# Side-chain swaps in a nanobody modelled against a Bacteroidia bacteriocin

The surface that this nanobody covers on its target, a bacteriocin from Bacteroidia, spans helices, strands and the loops beside them. The helical part mixes basic and nonpolar side chains, while the strands and loops carry several acidic ones. All structures and binding outcomes here are computed predictions, and none comes from an assay.

Target sequence: MNILKKSIAPITDKAWEEITDRTKQIMGTYLTARKFVDIEGPTGLEQGGISTGRLIVPENQSDDGVNYGIREMLPFIEIRKPFELDLWELDNIERGAKDVDLTPLEEAVKEVAFFEEKVIYEGFEPIKIKGMKQAAENPSVEIPKSTNAFLKELGKQIMQLCQNGVEGPYSLVISAAEWLELVKLSEGYPIQKQLTEILGGQLIINQSNKLSFLVSERGGDYELVQGQDITLGYDTHDTQNVKLYLTASFTFRVLSPEAVVVFESKRSD

Starting nanobody: QLQLVESGGGLVQAGGSMRLSCAASRNAEFRTMGWHRQAPGKQRELVAKIGRGYIKYADSVKGRFTISRDNTKNTVYLQMNSLKVEDTAVYYCAAVDKESLQWYWGQGTQVTVSS

Structure prediction before any mutation:
């Protein structure tokens, strides 16, 4: 029996398969950063963080005393999201139901996916993880109000990345709100094909927040380090419900701040 | 269920060469594929990784090992030249599935380098 304790849950093998498949489906729907960042790991349960390889040497140390530096570390975030499933409803899987209600699972997976996305794009202040927005060295770019202006601006930003030694292929992460607006402004113009041809990489629709980014898929620029990938564990049950949880551990860093361009929308609030 | 299957391991003399390959048990697309190894009593370590525009090698194998990918078969290869006794390990194929964005691992294949 491992720390997840799945083997003692009152859940049939067929039900576990359906829960697991649905979890993977929802993660694939809402995770976006994993489409372009480097994914490292798993490092295992014993490792609580990663070393950046930097030594921080405080100033104004004594002339002839013991001097010191502090190794820079990035701790892992470890998360748990509990949820409950109705045992009678789960048993309907064995009865051949094709419309089993897994809403509590689906909501929990979406929340976990958005948590990871928020850490990557916006950072995580409690342990001072800088997200992509905070790490970017390039000036932020206002999203133009027309399709043609946006395509021109995108081309300009790609040129500047290339000139600064950040090669492609490139990808655009665009917020769902901005994508909808851009589609409306294109009035049937095939904007998606033009974007992917200019980028060489992907158009990625970000549902987790209102941020948009131009990024490189060359590798080595953004790093998600996993201790434990998103998975399911068993907590307890009674006669009607089983309590499960989603768990993961990870940290994140931007290695190349020059490889991030942030697009900002005038539509604040 | 999707599985990664390694092949090509075995016994080889120091200074020799060996080629590992890894394929999925069924059609799948992967974002990133690579090789890890674990020597007895040691932690698992990255050997080589290949993404869409990115190749990374561990320092201990640079210049001796070459990773490559067959785009039509979604198969990853590791060509190992100038093998040393220190390269003896179980070699694991690993890949990130494009749809679920999660890691999949093979069962591993033993590589033994004799002096």
């Amino acid at each position: 029996m491992n720390i997840l304790k799945k083997s003692i849950a009152p859940i049939t093998d067929k039900a576990w398969e359906e829960i697991t498949d649905r979890t993977k489906q929802i993660m694939g729907t809402y995770l976006t950063a994993r489409k372009f960042v480097d994914i490292e790991g798993p490092t295992g349960l014993e490792q609580g963080g990663i070393s950046t390889g930097r030594l921080i040497v405080p100033e104004n140390q004594s002339d002839d005393g013991v001097n010191y530096g502090i190794r820079e570390m990035l701790p892992f975030i470890e998360i748990r999201k509990p949820f409950e499933l109705d045992l009678w409803e789960l048993d309907n899987i064995e009865r051949g139901a094709k419309d089993v209600d897994l809403t509590p699972l689906e909501e929990a997976v979406k929340e976990v996916a958005f948590f990871e996305e928020k850490v990557i794009y916006e950072g995580f202040e409690p342990i001072k993880i800088k997200g992509m927005k905070q790490a970017a060295e390039n000036p932020s770019v206002e999203i133009p109000k027309s399709t043609n202006a946006f395509l021109k601006e995108l081309g300009k930003q790609i040129m500047q990345l290339c000139q600064n030694g950040v090669e492609g292929p490139y990808s655009l992460v665009i917020s769902a709100a901005e994508w909808l607006e851009l589609v409306k402004l294109s009035e049937g113009y095939p904007i998606q094909k033009q974007l992917t041809e200019i980028l060489g990489g992907q158009l990625i629709i970000n549902q987790s927040n209102k941020l948009s980014f131009l990024v490189s898929e060359r590798g080595g620029d953004y790093e998600l380090v996993q201790g434990q990938d998103i998975t399911l564990g068993y907590d307890t049950h009674d006669t009607q419900n089983v309590k499960l949880y989603l768990t993961a551990s990870f940290t994140f860093r931007v290695l190349s701040p020059e490889a991030v361009v942030v697009f900002e929308s005038k539509r604040s609030d | 269920q999707l599985q990664l299957v390694e092949s090509g391991g075995g016994l080889v003399q120091a200074g020799g060469s060996m080629r590992l390959s890894c394929a999925a048990s069924r059609n799948a697309e992967f974002r990133t594929m690579g090789w890890h190894r674990q020597a007895p009593g040691k932690q698992r370590e990255l050997v080589a990784k290949i993404g869409r525009g990115y190749i990374k090698y561990a320092d201990s194998v640079k210049g001796r090992f070459t990773i490559s990918r067959d785009n039509t078969k979604n198969t990853v290869y590791l060509q190992m030249n100038s093998l040393k006794v220190e390269d003896t390990a179980v070699y694991y194929c690993a890949a990130v599935d494009k749809e679920s964005l999660q890691w999949y691992w093979g069962q591993g294949t033993q590589v033994t380098v004799s002096s």

Numbering is sequential along each chain and follows no antibody scheme. In the starting model, the binder's CDR3 reaches from target Lys24 to Ile39, CDR1 meets the target backbone from Arg34 to Val37, and CDR2 forms salt bridges with target Glu40 and Glu217. Each mutant is made from, and compared with, the template, meaning the best design so far.

## Isoleucine in place of Leu101

If the binder takes on isoleucine in place of Leu101, its engagement with the target will likely be impaired. This CDR3 leucine rests against target Leu31, Arg34 and Lys35, and its backbone hydrogen-bonds to Arg34. The mutant cannot be placed reliably on the target. Isoleucine is equally large and nonpolar but branches nearer the backbone, which suggests that shape matters here. The template keeps leucine.

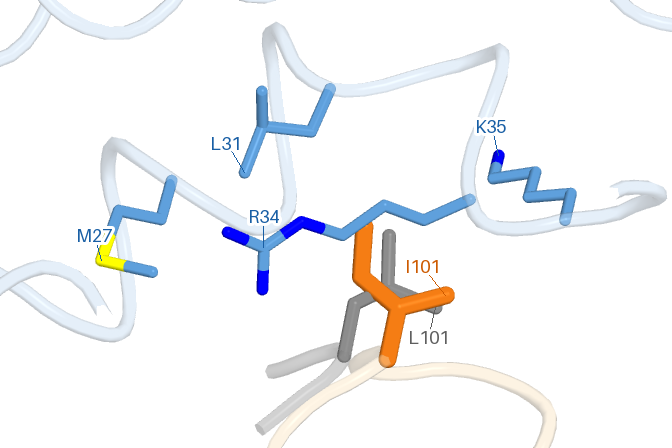
Isoleucine in place of binder Leu101 beside target Met27, Leu31, Arg34 and Lys35, with the old side chain gray, the new one orange and target residues blue. The close-ups each come from a single predicted structure, whose polar contacts are dashed; the text goes by what most predictions agree on, which may be fewer bonds.

## Leucine in place of Arg31 and tryptophan in place of Ser100

Modelled with the target, the mutant carrying leucine at 31 and tryptophan at 100 is seemingly no different as a binder. In CDR1, Arg31 hydrogen-bonds to the target backbone from Arg34 to Val37, whereas leucine only grazes target Arg34 and Ile39. In CDR3, tryptophan keeps serine's contact with target Lys24 and adds Gln25.

Elsewhere, binder Arg52 gains contact with target Phe36, and binder Tyr54 with target Asp38 and Glu40, while binder Gln102 and Tyr104 lose hydrogen bonds. Gains and losses may offset one another. Neither swap is kept.

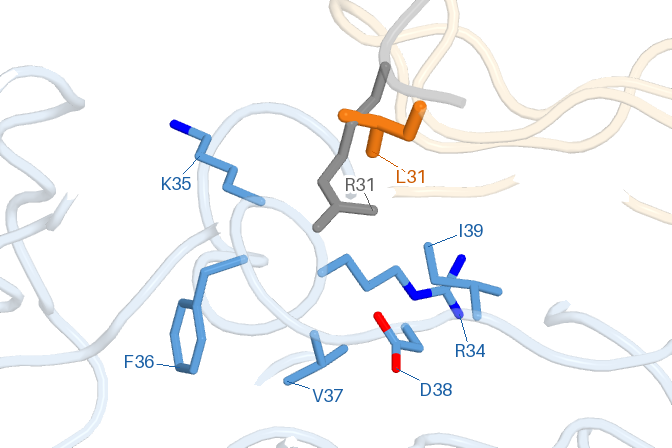
Leucine in place of binder Arg31, with target residues Arg34 through Ile39.

## Asparagine in place of Arg31

With asparagine in place of Arg31, the binder's predicted hold on the target is essentially unchanged. The shorter, neutral side chain makes no lasting target contact, so arginine's hydrogen bonds appear dispensable in this template. The swap is not carried forward.

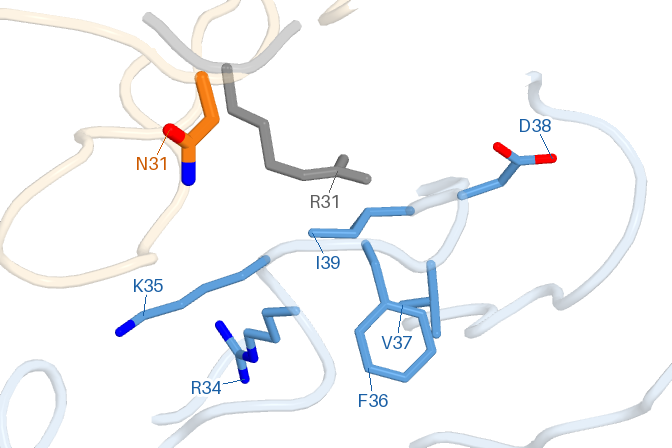
Asparagine in place of binder Arg31, alongside target residues Arg34 through Ile39.

## Threonine in place of Gly53

Computed target engagement with threonine in place of Gly53 is comparable to the template's. This CDR2 glycine lies just within reach of target Arg218, and threonine brushes Pro169 and Glu217 as well. There seems to be room for a small side chain but little for it to grip. Glycine stays.

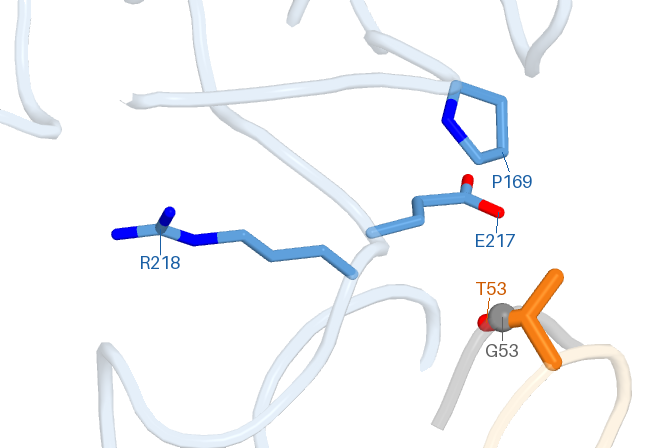
Threonine in place of binder Gly53, near target Pro169, Glu217 and Arg218.

## Leucine in place of Gln102

Leucine in place of Gln102 boosts predicted affinity. The CDR3 glutamine lies against target Met27 and hydrogen-bonds to the backbone of target Ile230, whereas leucine settles against target Lys24. Binder Lys49 also gains a hydrogen bond to the backbone of target Ile39, and binder Trp103 gains contact with target Asp229.

Lysine's hydrocarbon stem is a plausible partner for leucine, and this packing, with the adjustments elsewhere, may outweigh the lost bond. The mutant becomes the template.

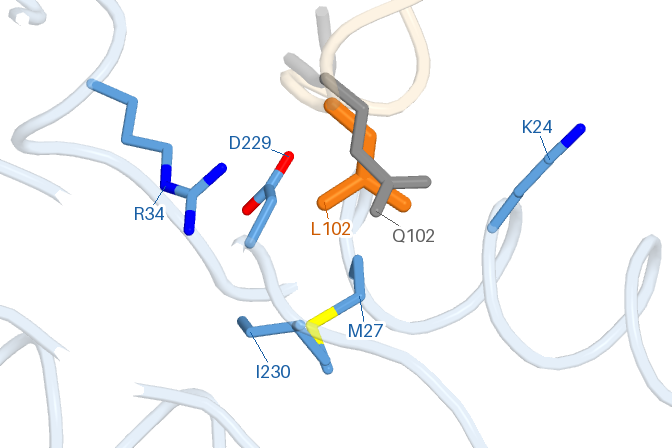
Leucine in place of binder Gln102, among target Lys24, Met27, Arg34, Asp229 and Ile230.

## Arginine in place of Tyr54 and methionine in place of Ser100

If the binder takes on arginine at 54 and methionine at 100, its engagement is expected to be severely impaired. In the template, Tyr54 of CDR2 lies over target Gly219, and binder Ser100 touches target Lys24. The mutant has no dependable binding position. Losing a flat ring over a glycine loop could be costly, as could lengthening residue 100, but the effects cannot be separated. Both swaps are dropped.

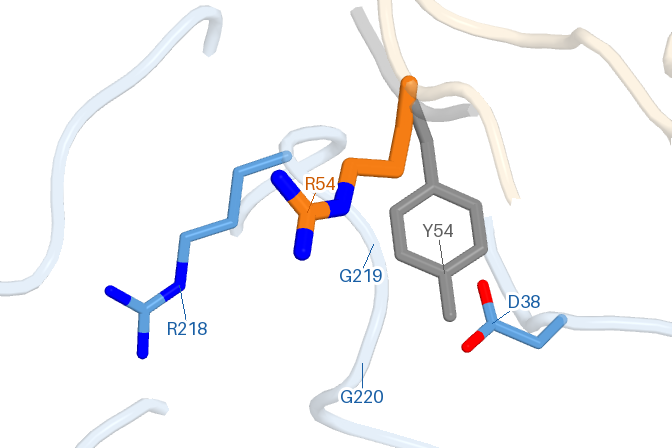
Arginine in place of binder Tyr54, overlaid on the template's pose, with target Asp38, Arg218, Gly219 and Gly220.

## Asparagine in place of Ser100 and phenylalanine in place of Tyr104

The mutant with asparagine at 100 and phenylalanine at 104, modelled in the complex, is seemingly a much weaker binder. Both original CDR3 residues contact target Lys24, and the tyrosine also hydrogen-bonds to it. Phenylalanine lacks tyrosine's hydroxyl and asparagine is bulkier than serine, but the mutant's placement is too uncertain to show whether either difference is responsible. The template stands.

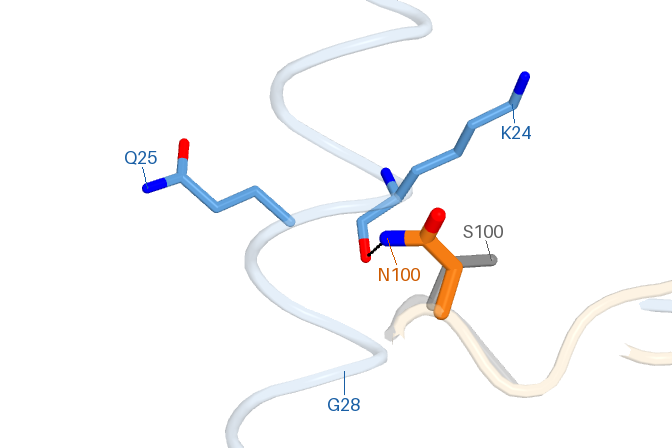
Asparagine in place of binder Ser100, beside target Lys24, Gln25 and Gly28.

## Tyrosine in place of Arg31

With tyrosine in place of Arg31, the binder's computed hold is far weaker. Arginine lies along target Arg34, Lys35 and Phe36 and bonds to the backbone there, while the mutant finds no well-defined position. Since asparagine is tolerated in the starting design, trouble accommodating a rigid ring in this template is a likelier cause than the lost bonds alone. The swap is not kept.

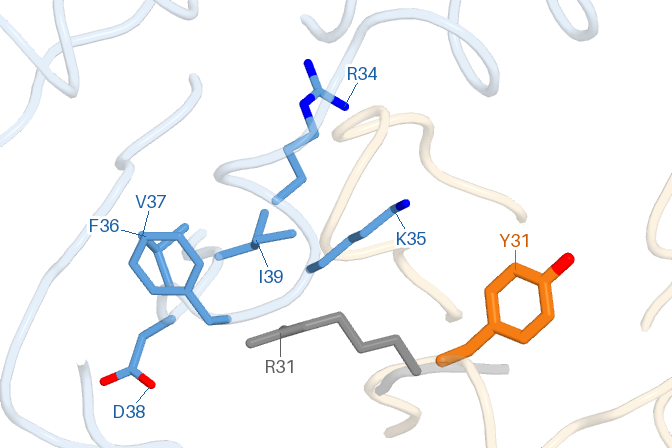
Tyrosine in place of binder Arg31, overlaid on the template's pose, with target residues Arg34 through Ile39.

## Isoleucine in place of Trp103

Isoleucine in place of Trp103 severely compromises predicted affinity. This CDR3 tryptophan nestles against target Ile39, Pro42 and Asp229, hydrogen-bonds to target Gln226, and bonds through its backbone to Asp229. No reliable complex emerges for the mutant. Isoleucine has neither the broad ring nor its hydrogen-bond donor, so nonpolar character alone appears insufficient. Tryptophan stays.

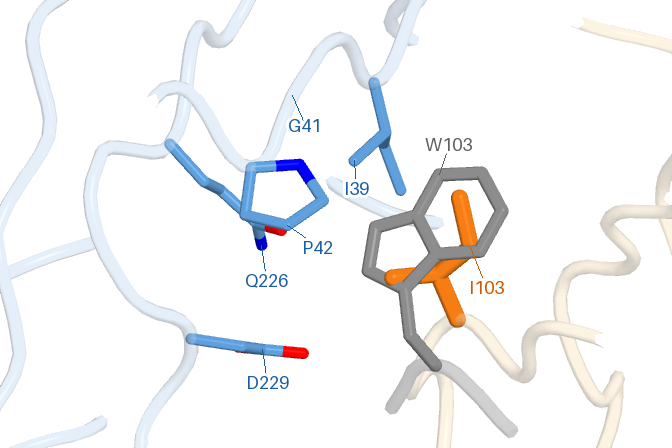
Isoleucine in place of binder Trp103, among target Ile39, Gly41, Pro42, Gln226 and Asp229.

## Arginine in place of Gly51

Predicted engagement with arginine in place of Gly51 is improved relative to the template. The CDR2 glycine has no persistent target contact. Arginine forms salt bridges with target Asp38 and Glu217 and hydrogen-bonds to the Glu217 backbone. Its length and positive charge probably let it use an acidic patch beyond glycine's reach. This mutant, with Arg51 and Leu102, becomes the template.

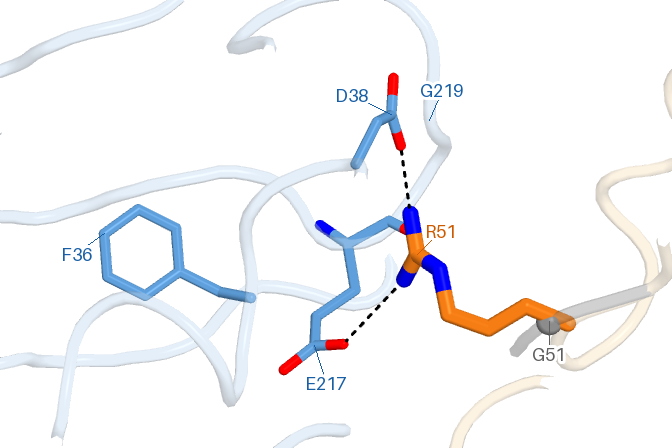
Arginine in place of binder Gly51, with target Phe36, Asp38, Glu217 and Gly219.

## Tyrosine in place of Leu101

If the binder takes on tyrosine in place of Leu101, its engagement is predicted to be greatly impaired. Leucine's seat against target Leu31, Arg34 and Lys35 gives way to an uncertain arrangement. A long aromatic side chain may not fit the space that leucine fills. The template is unchanged.

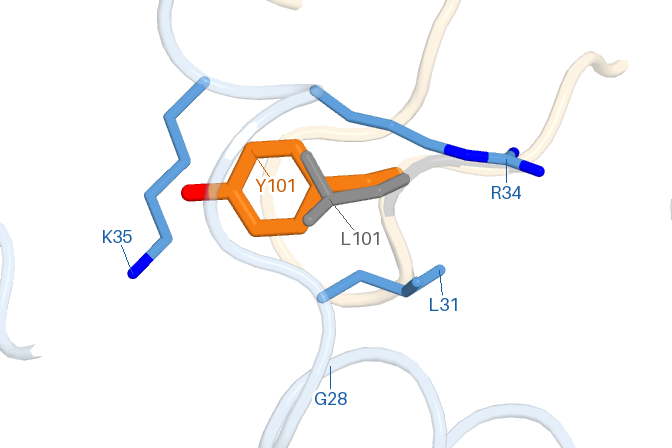
Tyrosine in place of binder Leu101, beside target Gly28, Leu31, Arg34 and Lys35.

## Isoleucine in place of Leu101, alongside Arg51 and Leu102

Modelled on the current template, the mutant with isoleucine at 101 is seemingly a far weaker binder. Leucine still contacts target Leu31, Arg34 and Lys35, and its isomer again yields no trustworthy complex. The gains from binder Arg51 and Leu102 apparently do not relax the shape requirement here, and leucine remains.

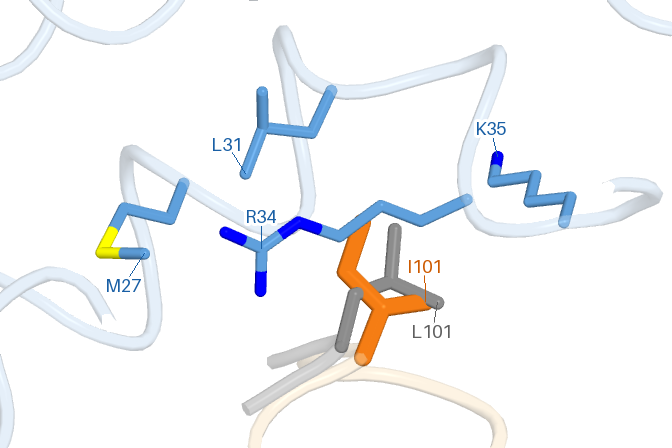
Isoleucine in place of binder Leu101, with target Met27, Leu31, Arg34 and Lys35.

## Threonine in place of Ser100

With threonine in place of Ser100, the binder's modelled hold is weaker. Both residues lean on target Lys24, so the contacts do not explain the loss. Size alone is an unlikely cause, since tryptophan is tolerated here in an earlier double mutant, but threonine's branching might strain the loop. Serine is retained.

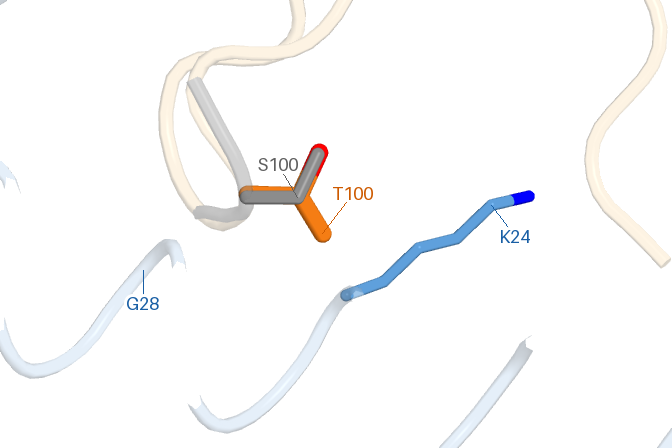
Threonine in place of binder Ser100, near target Lys24 and Gly28.

## Tyrosine in place of Ser100 and glutamate in place of Leu101

Computed engagement with tyrosine at 100 and glutamate at 101 is sharply reduced. The template's serine meets target Lys24 and its leucine meets target Leu31, Arg34 and Lys35, but the mutant cannot be positioned with confidence. Glutamate might seem suited to those basic neighbours, yet leucine probably uses their nonpolar stems, where a charge would be costly to bury. Tyrosine may also contribute, and neither swap is kept.

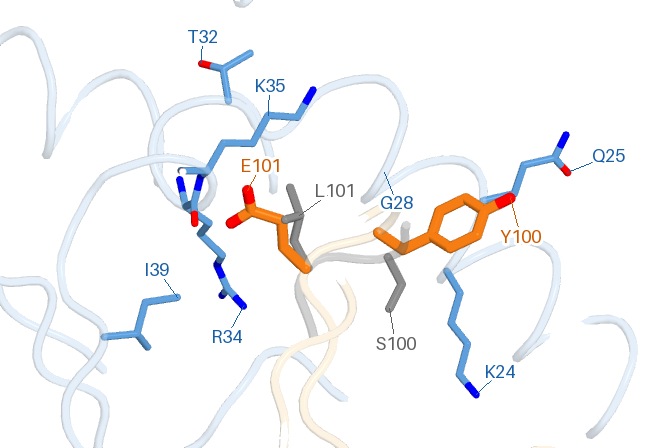
Tyrosine and glutamate in place of binder Ser100 and Leu101, overlaid on the template's pose, with target residues including Lys24, Arg34 and Lys35.

## Asparagine in place of Trp103

Asparagine in place of Trp103 greatly compromises predicted affinity. It preserves the hydrogen bonds to target Gln226 and Asp229 and also bonds to the backbone of target Gly41, but the ring's packing against target Ile39, Pro42 and Asp229 disappears. Binder Arg31 also loses its packing against target Arg34, and binder Arg52 its salt bridge with target Glu217. Hydrogen bonds apparently cannot replace the ring's broad surface, so the template keeps tryptophan.

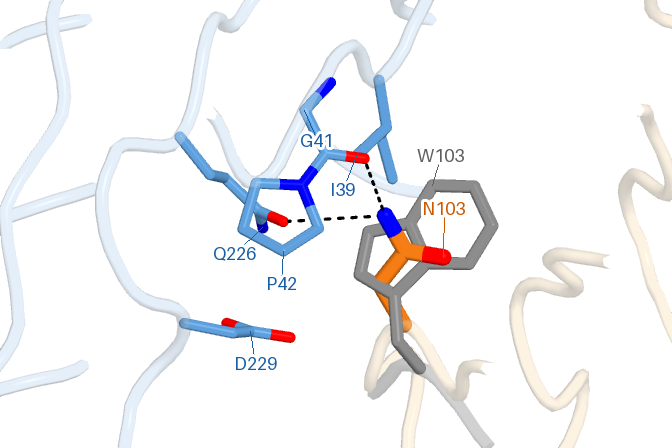
Asparagine in place of binder Trp103, among target Ile39, Gly41, Pro42, Gln226 and Asp229.

## Glutamine in place of Glu99 and tryptophan in place of Leu101

If the binder takes on glutamine at 99 and tryptophan at 101, its engagement is expected to be heavily impaired. Glu99 of CDR3 only skims target Gly28, whereas binder Leu101 sits against target Leu31, Arg34 and Lys35. The mutant's binding position is unresolved. The single swaps at 101 make tryptophan the likelier cause, although glutamine is not tested alone. Both are set aside.

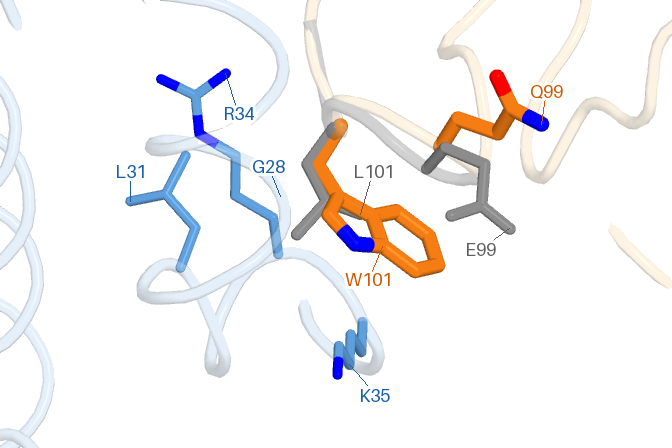
Glutamine and tryptophan in place of binder Glu99 and Leu101, beside target Gly28, Leu31, Arg34 and Lys35.

## Tyrosine in place of Arg31 and valine in place of Tyr104

The mutant with tyrosine at 31 and valine at 104, modelled with the target, is seemingly a much stronger binder. Tyr31 gives up arginine's bonds to the target backbone, rests against target Lys35 and Gln202, and hydrogen-bonds to Gln202. Val104 loses the old tyrosine's bond and packing with target Lys24 and finds no stable partner. Binder Arg51 gains a hydrogen bond to the backbone of target Lys35, while losing its salt bridge with Asp38 and its bond to the Glu217 backbone.

Tyrosine at 31 is strongly disfavored in the earlier template, so its value seems to depend on Arg51, Val104 or both. Neither new swap can take sole credit, and both are carried forward.

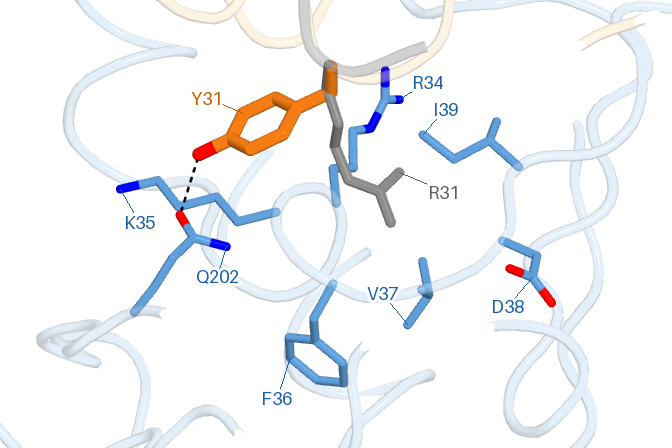
Tyrosine in place of binder Arg31, with target Gln202 and residues Arg34 through Ile39.

## The resulting design

The best design overall carries Tyr31, Arg51, Leu102 and Val104. It is predicted to bind far better than the starting nanobody, and its interface is modelled with confidence.

Final nanobody: QLQLVESGGGLVQAGGSMRLSCAASRNAEFYTMGWHRQAPGKQRELVAKIRRGYIKYADSVKGRFTISRDNTKNTVYLQMNSLKVEDTAVYYCAAVDKESLLWVWGQGTQVTVSS

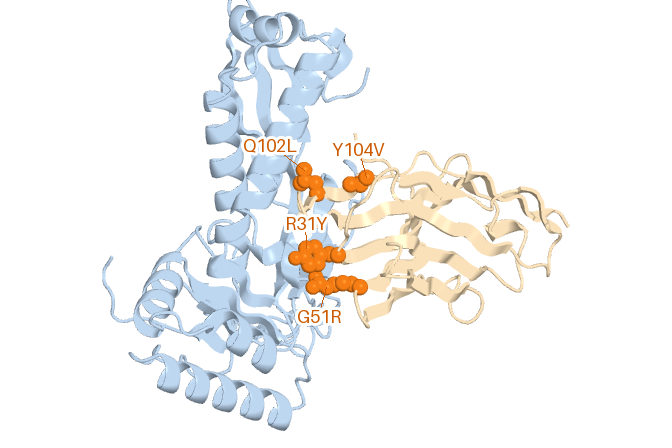
The whole final complex, with the target pale blue, the binder pale orange and the side chains that differ from the start as orange spheres.

## What this target wants from a binder

The predictions favor a CDR3 anchored by leucine at 101, against target Leu31, Arg34 and Lys35, and by tryptophan at 103, against target Ile39, Pro42 and Asp229. Between them, leucine is preferred to glutamine at 102, beside target Lys24 and Met27.

In CDR2 they favor long, positive side chains facing the acidic surface. In the final model, binder Arg51 and Arg52 pair with target Glu217, and binder Lys49 and Lys56 with target Glu40, though only Arg51 is tested directly. In CDR1, tyrosine at 31 reaches target Lys35 and Gln202 but is favored only in the design that also has Arg51 and Val104.

The predictions argue against altered branching, aromatic bulk and probably negative charge at binder position 101, and against smaller side chains at 103, even when hydrogen bonds survive. Serine remains the safest choice at 100, where even threonine lowers predicted binding.